Designing a helical minibinder against a Eubacteriales carrier domain

The target is a carrier domain-containing protein from Eubacteriales, and the sequence used may be just one domain of it.

Target sequence: MKDTSKIVLDIISNIVLKKKRKLVKPEAKLREDLGLDSIKMIAISAMLIESGIDVNSTDNNVDLSRIETIQDVIDIADEIVNKGK

Starting binder, 92 residues: SELGELLEEVREALRFALDYFRRNARESGSSSIRSLALEAAALAFRAIREAFRRHHRERGEDFDFSEFLDSEEIRELFEEFLREIREIIRRH

Modelled complex:
Amino acid sequence: MKDTSKIVLDIISNIVLKKKRKLVKPEAKLREDLGLDSIKMIAISAMLIESGIDVNSTDNNVDLSRIETIQDVIDIADEIVNKGK
Amino acid sequence: SELGELLEEVREALRFALDYFRRNARESGSSSIRSLALEAAALAFRAIREAFRRHHRERGEDFDFSEFLDSEEIRELFEEFLREIREIIRRH
Repeated sequence: MKDTSKIVLDIISNIVLKKKRKLVKPEAKLREDLGLDSIKMIAISAMLIESGIDVNSTDNNVDLSRIETIQDVIDIADEIVNKGK
Repeated sequence: SELGELLEEVREALRFALDYFRRNARESGSSSIRSLALEAAALAFRAIREAFRRHHRERGEDFDFSEFLDSEEIRELFEEFLREIREIIRRH
């Protein structure tokens, strides 16, 4: 798990509509720019867990409902990866 | 139909995930039950994504998974799944 930004961007690219994939950048707003809703936000969380970024660990205290941008997801993922070291 | 088969695979994946959640929720403490819920959802999404990729390949269409998740039939199934998860957590 070397490049958290790449993992997050790849996951989000798989969840957004094809026509919006060019908007997938760290500064993009998940709901406003990319059109993601609660179900798709859950899908992103599930795919992060599948990729080994355990946003669901009881020790990480992650609140994904407070996330606005892709950078926010990357920051949380970085925190999780650093904590697991 | 082929779409009907995919919808049934989705329903089966969600049912298995819900059963997994119910069985393991009995042994979970209150602080870990929401974590278990996301784990169950992850299992369902993995199965659904694999079924979608198989079905999409067979048809030769460039069907977008995001558009699949937006379909009325799929959203109704997920909403029911989430409602049942929330109810179990509420009673826990």

The site centres on the target's helical stretch from Ser38 to Glu50, with nonpolar Ile39, Ile42, Ala43, Ala46, Met47 and Ile49, and charged Lys40 and Glu50. Around it lie a segment from Asn14 to Arg21 and the loop residues Asp37 and Asn56.

No affinity measurements back this account: structures and outcomes are all predictions. Each trial makes replacements in the working design, the best binder so far, and is compared with it.

1. L38A and D64E. Binder Leu38, in helix 2, rests against target Ser45, Ile49 and Asn56. Loop residue Asp64 touches target Leu17 and Lys18, hydrogen bonding to the latter's backbone. Predicted binding is weakened, and the variant has no reliable placement. Lost nonpolar bulk at 38 is a plausible cause, but the two effects cannot be separated.

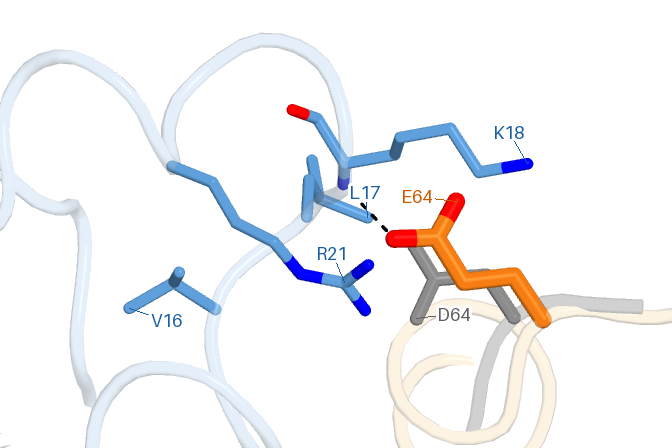
D64E near target Val16, Leu17, Lys18 and Arg21, with the old side chain gray, the new one orange and target residues blue. Dashes in these pictures mark polar contacts in a single prediction; the description keeps to bonds found in a majority of the models.

2. L38H and L69D. Binder Leu38 has the same partners, and Leu69, in helix 3, lies against target Lys40. The pair is predicted to destabilize the complex severely. No convincing binding mode emerges. Both replacements put polar groups where leucine packed, and either could be responsible.

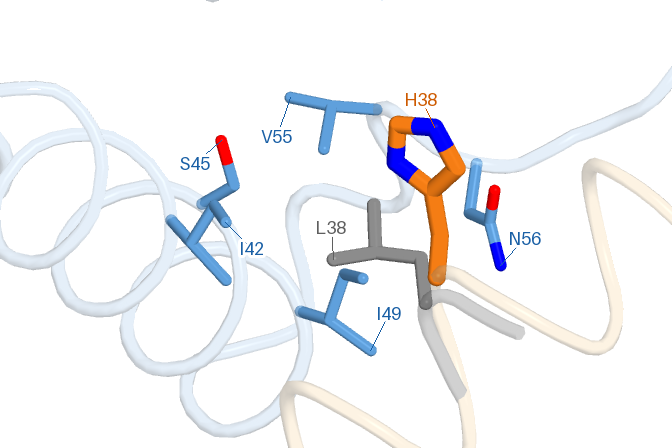
L38H laid onto the earlier design's pose, near target Ile42, Ser45, Ile49 and Asn56.

3. E67R. Binder Glu67, in helix 3, leans on target Leu17. Predicted binding holds, so the working design stays. Arginine only grazes Leu17, and binder Arg46 loses its salt bridge to target Glu50. Charge at 67 seems to matter little, which makes sense beside an uncharged partner.

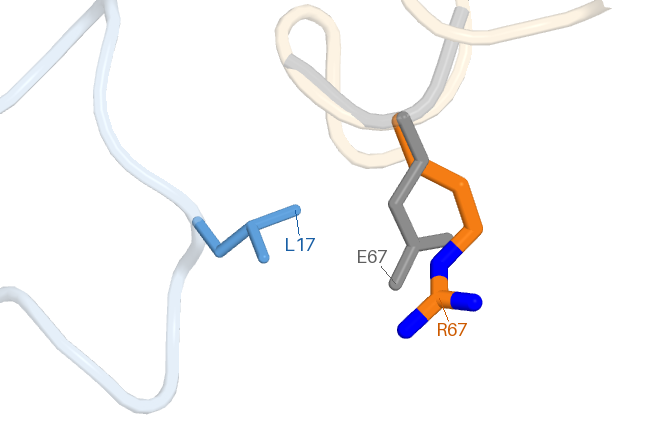
E67R beside target Leu17.

4. E39D and S66K. Binder Glu39, in helix 2, brushes target Asn56. Ser66, in helix 3, sits against target Val16 and Leu17 and hydrogen bonds to Lys40 and the Ile15 backbone. The pair is predicted to be very harmful to binding, and the docking becomes uncertain. Lysine may crowd this pocket and repel target Lys40, though E39D could contribute.

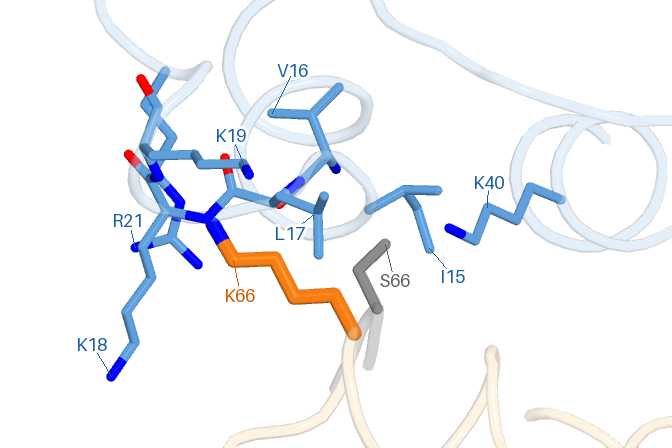
S66K laid onto the earlier design's pose, among target Ile15, Val16, Leu17 and Lys40.

5. L82Q. Binder Leu82, in helix 4, contacts target Ile42. As far as predicted binding goes, this is neutral, and it is not kept. Glutamine hardly reaches Ile42, and binder Arg46 again loses its salt bridge. The leucine contact is probably peripheral.

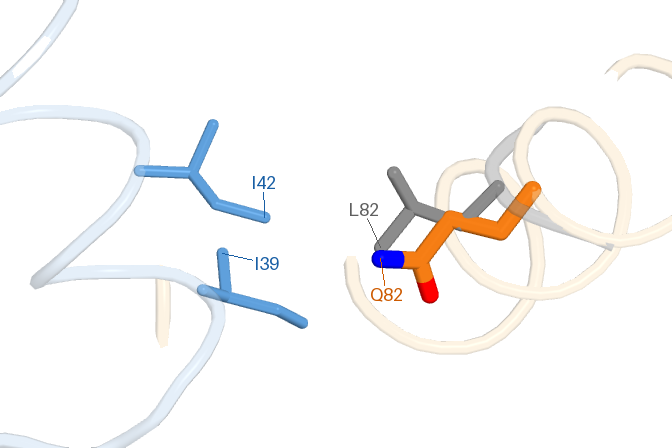
L82Q near target Ile39 and Ile42.

6. R49T. Binder Arg49, in helix 2, lies along target Met47 and forms a salt bridge with Glu50. The modelled hold on the target is looser. Threonine just skims Met47, while binder Phe45 loses target Ile42 and binder Ser35 loses a hydrogen bond to the target Asn56 backbone. A short, neutral side chain presumably cannot replace arginine's reach and charge.

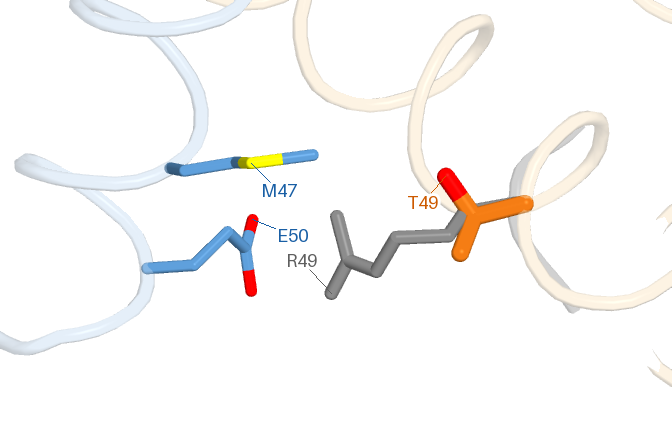
R49T near target Met47 and Glu50.

7. S66D. Binder Ser66, with its hydrogen bonds to target Ile15 and Lys40, now changes alone. Predicted binding is greatly weakened, with no trustworthy pose. Aspartate might seem a good partner for Lys40, but the trouble with both charges suggests a pocket too tight or nonpolar for either.

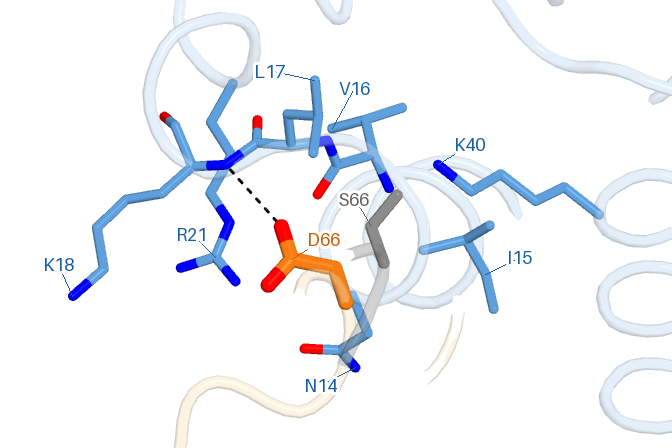
S66D among target Ile15, Val16, Leu17 and Lys40.

8. F45K and D62S. Binder Phe45, in helix 2, covers target Ile42, Ala43 and Ala46, while loop residue Asp62 pairs with target Lys18. The computed outcome is a strongly destabilized complex, whose arrangement is unresolved. Burying lysine on that nonpolar patch is the likelier problem, but the Lys18 partner's charge goes too.

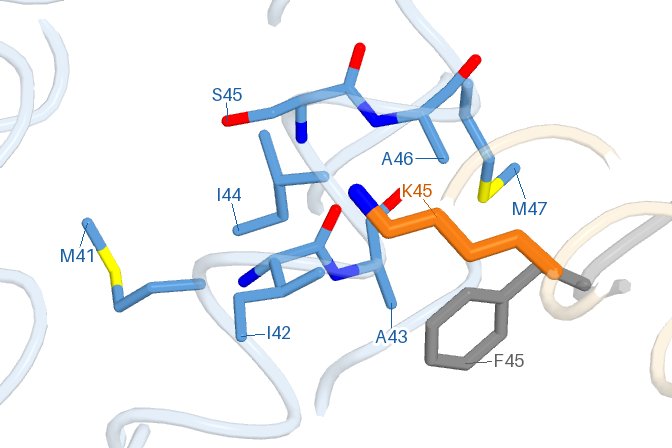
F45K laid onto the earlier design's pose, over target Ile42, Ala43 and Ala46.

9. R34N and R49E. Binder Arg34, in helix 2, is at the fringe of target Asn56, and Arg49 contacts target Met47 and Glu50. Predicted binding worsens. Asn34 stays marginal, and Glu49 scarcely meets Met47 and makes no salt bridge. Placing an acid near Glu50 is the probable cost, consistent with R49T.

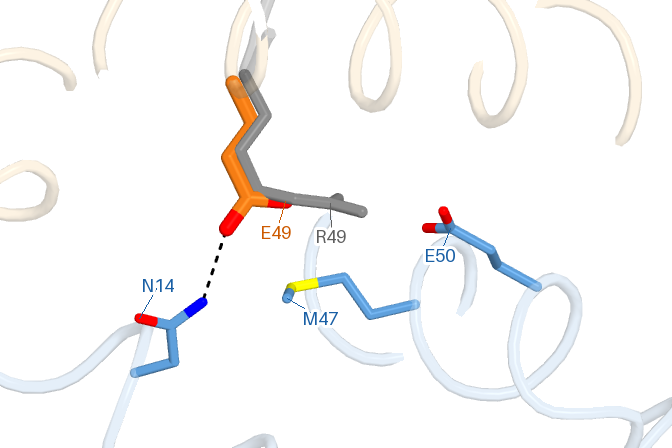
R49E near target Met47 and Glu50.

10. E39A and F78H. Binder Glu39 lightly touches target Asn56, and Phe78, in helix 4, presses on target Ile39. For binding, the pair is predicted to be highly damaging, and no dependable complex appears. Polar histidine may be a poor cover for isoleucine, although its effect is not isolated.

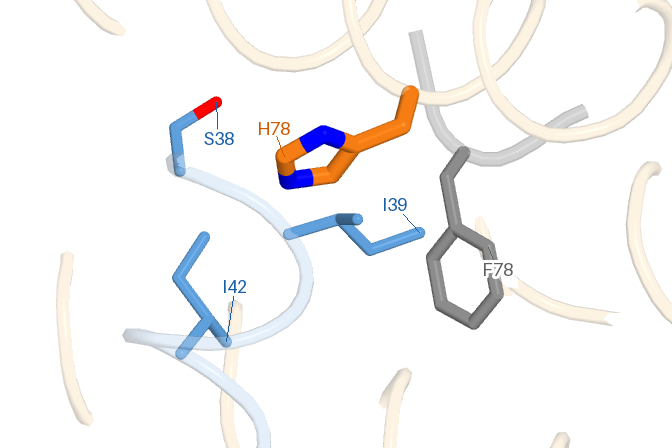
F78H near target Ser38, Ile39 and Ile42.

11. E39S and A42I. Binder Glu39 makes its faint contact with target Asn56, and Ala42, in helix 2, faces target Ala46. As far as predicted binding goes, the pair is beneficial, and it enters the working design. Ser39 hydrogen bonds to Asn56, and binder Ile42 packs against Ala46. The pose shifts: binder Ala41 and Phe78 gain target Ile42, and binder Leu69 gains target Ile39. Binder Arg49 leaves target Met47, and binder Asp62 and Asp64 lose their bonds to target Lys18. The new hydrogen bond and broader nonpolar packing plausibly outweigh those losses, but neither replacement can claim sole credit.

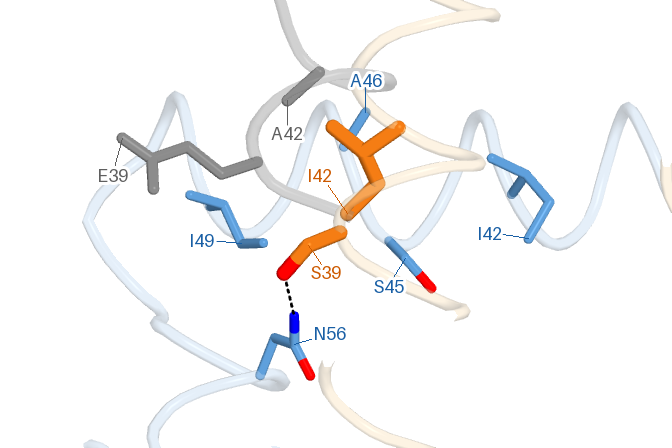
A42I and E39S near target Ile42, Ala46, Ile49 and Asn56.

12. F65P. In the shifted pose, binder Phe65, in helix 3, rests on target Met47. The modelled hold is neither tighter nor looser, and phenylalanine stays. Proline makes only glancing contact with target Asn14. The ring appears dispensable, and proline may be tolerated because it sits near the start of the helix.

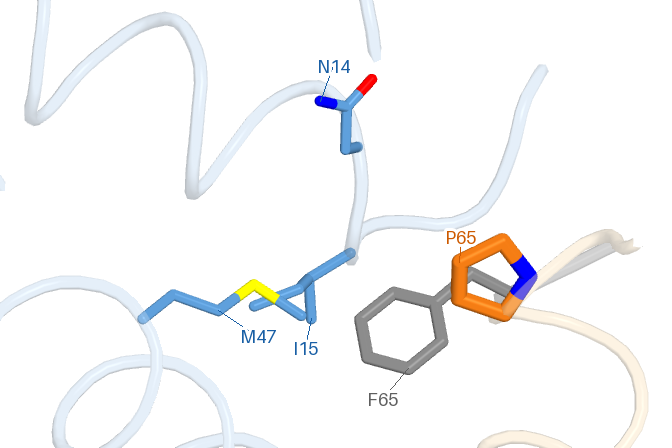
F65P near target Asn14, Ile15 and Met47.

13. S66A. Binder Ser66 now only skirts target Ile15, Val16 and Lys18. Predicted binding is improved, and the replacement joins the working design. Alanine nestles against target Ile15 and Leu17, and its backbone hydrogen bonds to Lys40. Binder Arg75 trades its salt bridge with target Asp37 for simple packing. A small nonpolar group seems to suit this pocket, which would also explain the results with lysine and aspartate.

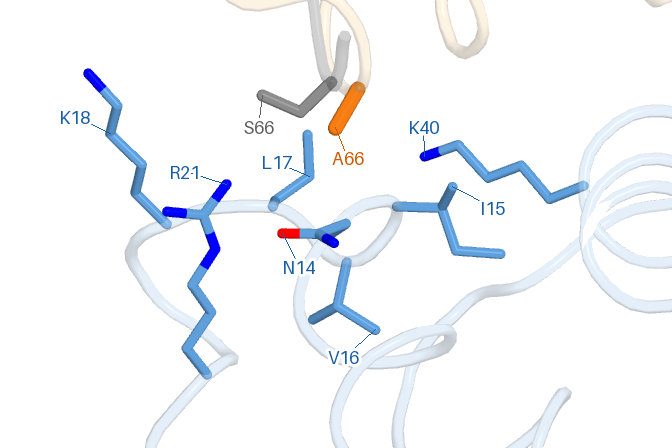
S66A among target Ile15, Val16, Leu17 and Lys40.

14. R49H. Binder Arg49 still has its salt bridge to target Glu50. The replacement is predicted to destabilize the complex sharply. Histidine loses the bridge and barely reaches target Met47, while binder Leu69, Arg75 and Glu79 lose contacts with target Ile39, Asp37 and Ser38, respectively. New salt bridges from binder Asp62 and Asp64 to target Lys18 and Arg21 do not compensate. Arg49 may help anchor the whole pose.

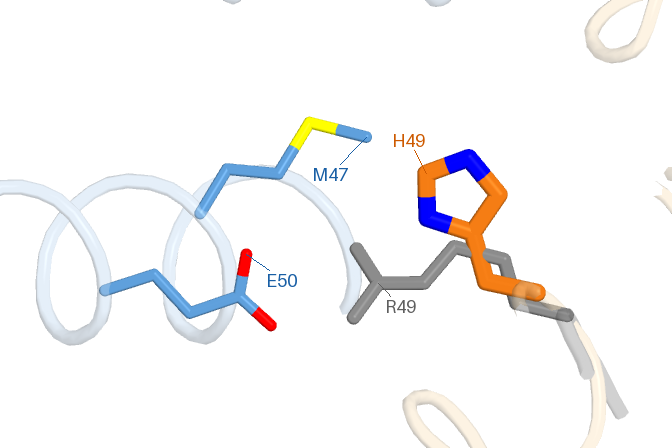
R49H near target Met47 and Glu50.

15. R46V and R49H. Binder Arg46 and Arg49, both in helix 2, each form a salt bridge with target Glu50. Predicted binding worsens greatly. Val46 still touches Glu50, and His49 hydrogen bonds to it and packs against target Met47, but binder Ser35 loses hydrogen bonds to target Asn56. A neutral hydrogen bond seems a poor substitute for charge pairing. R49H alone is already very costly, so the share of R46V is unclear.

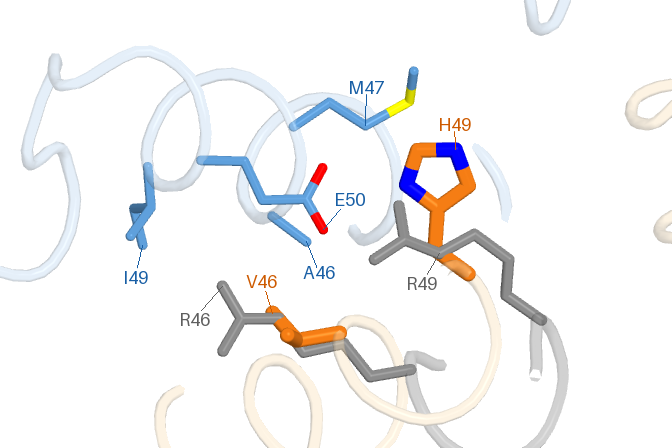
R46V and R49H near target Ala46, Met47, Ile49 and Glu50.

16. F45L and L69H. Binder Phe45 covers target Ala43 and Ala46, and Leu69 contacts target Ile39 and Lys40. The pair is predicted to be very harmful, leaving the binder without a well-defined position. Leucine may underfill the space above the alanines, or histidine may be too polar at 69.

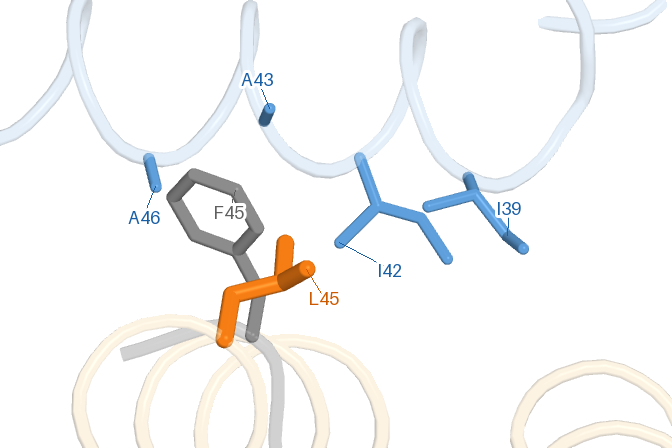
F45L near target Ile39, Ile42, Ala43 and Ala46.

17. E79R. Binder Glu79, in helix 4, hydrogen bonds to target Ser38. As far as predicted binding goes, this is detrimental. Arginine finds no lasting partner, although binder Arg75 regains its salt bridge with target Asp37. The likely loss is the carboxylate, a good hydrogen bond acceptor for serine.

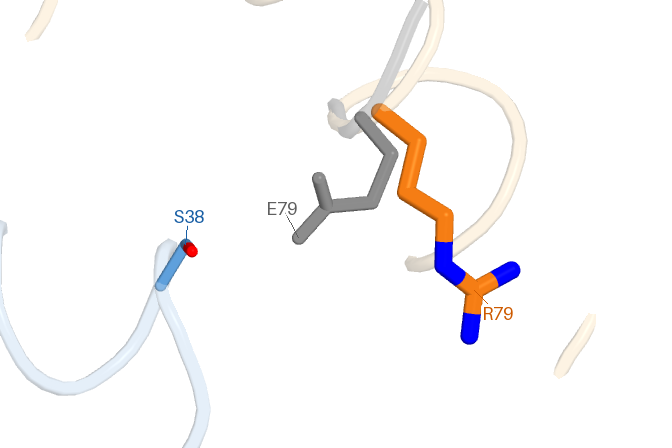
E79R near target Ser38.

18. S35N and D70Y. Binder Ser35, in helix 2, makes backbone and side-chain hydrogen bonds with target Asn56. Asp70, in helix 3, pairs with target Lys40 but lies near the like-charged Asp37. The modelled hold is about the same, so neither is kept. Asn35 preserves the bonds and adds contact with target Thr58. Tyr70 spreads over target Val16, Leu17, Lys20 and Lys40 and hydrogen bonds to the Leu34 backbone. However, the salt bridge goes, and binder Ala66 loses its Ile15, Leu17 and Lys40 contacts, so gains and losses may cancel.

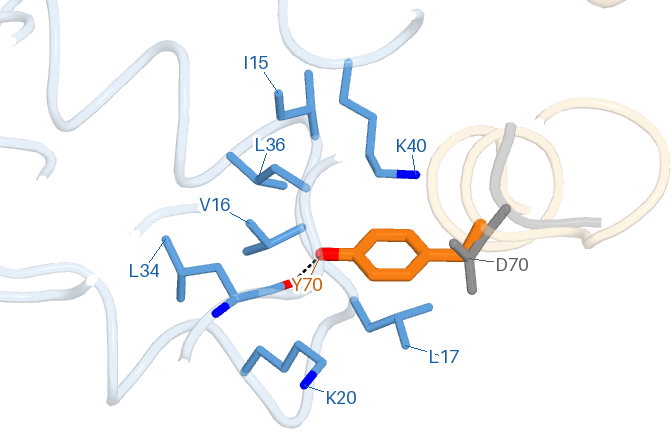
D70Y near target Val16, Leu17, Lys20, Leu34 and Lys40.

19. R49H and I88T. Binder Arg49 pairs with target Glu50, while Ile88, in helix 4, has no consistent target contact. Predicted binding is much weakened. His49 lies against target Met47 without the bridge, and Thr88 stays off the interface. Binder Leu69 and Phe78 lose target Ile39 and Ile42, respectively. R49H is probably sufficient to explain this, given its effect alone.

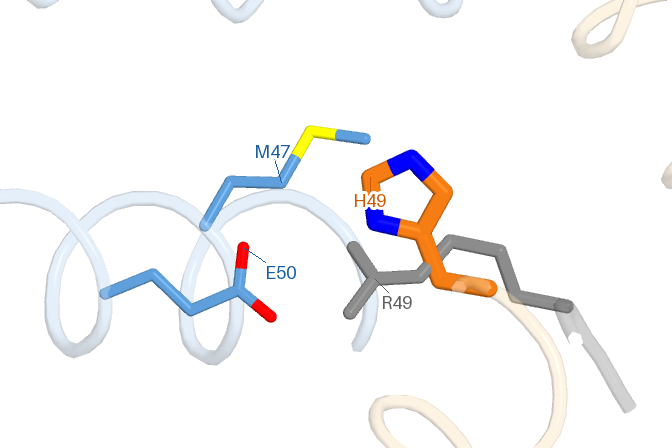
R49H near target Met47 and Glu50.

The best design overall comes from trial 13 and carries E39S, A42I and S66A. It is predicted to bind far better than the starting binder, with a confidently modelled interface.

Final sequence: SELGELLEEVREALRFALDYFRRNARESGSSSIRSLALSAAILAFRAIREAFRRHHRERGEDFDFAEFLDSEEIRELFEEFLREIREIIRRH

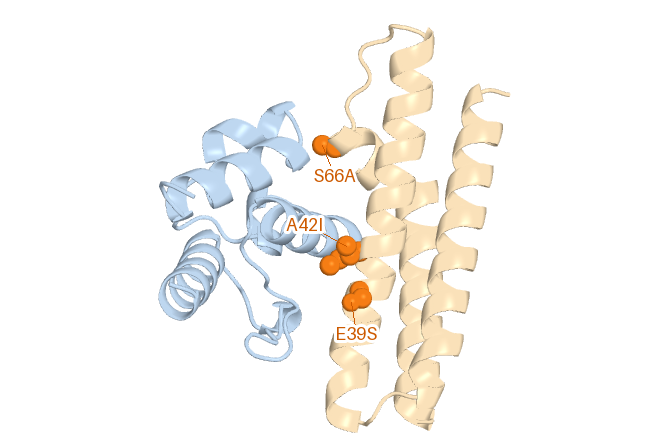
The final complex, with the target pale blue, the binder pale orange and side chains that differ from the start as orange spheres.

The predictions favor a nonpolar centre: binder Ala41, Ile42, Phe45, Leu69 and Phe78 covering target Ile39, Ile42, Ala43 and Ala46, with binder Leu38 alongside. Polar replacements at binder 38, 45, 69 and 78 look risky, though all are tested only in pairs. Binder position 66 does best with small, nonpolar alanine against target Ile15 and Leu17, and charge there is best avoided.

Around that centre, the predictions favor arginine at binder 49 for target Glu50, since every variant without it fares worse. The neighbouring Arg46 bridge appears more expendable. They also favor an acceptor such as Glu79 for target Ser38, and small hydrogen-bonding residues at binder 35 and 39 for target Asn56. Binder positions 65, 67 and 82 tolerate the replacements tried, while extra bulk at 70 brings no evident gain and may displace the contacts at 66.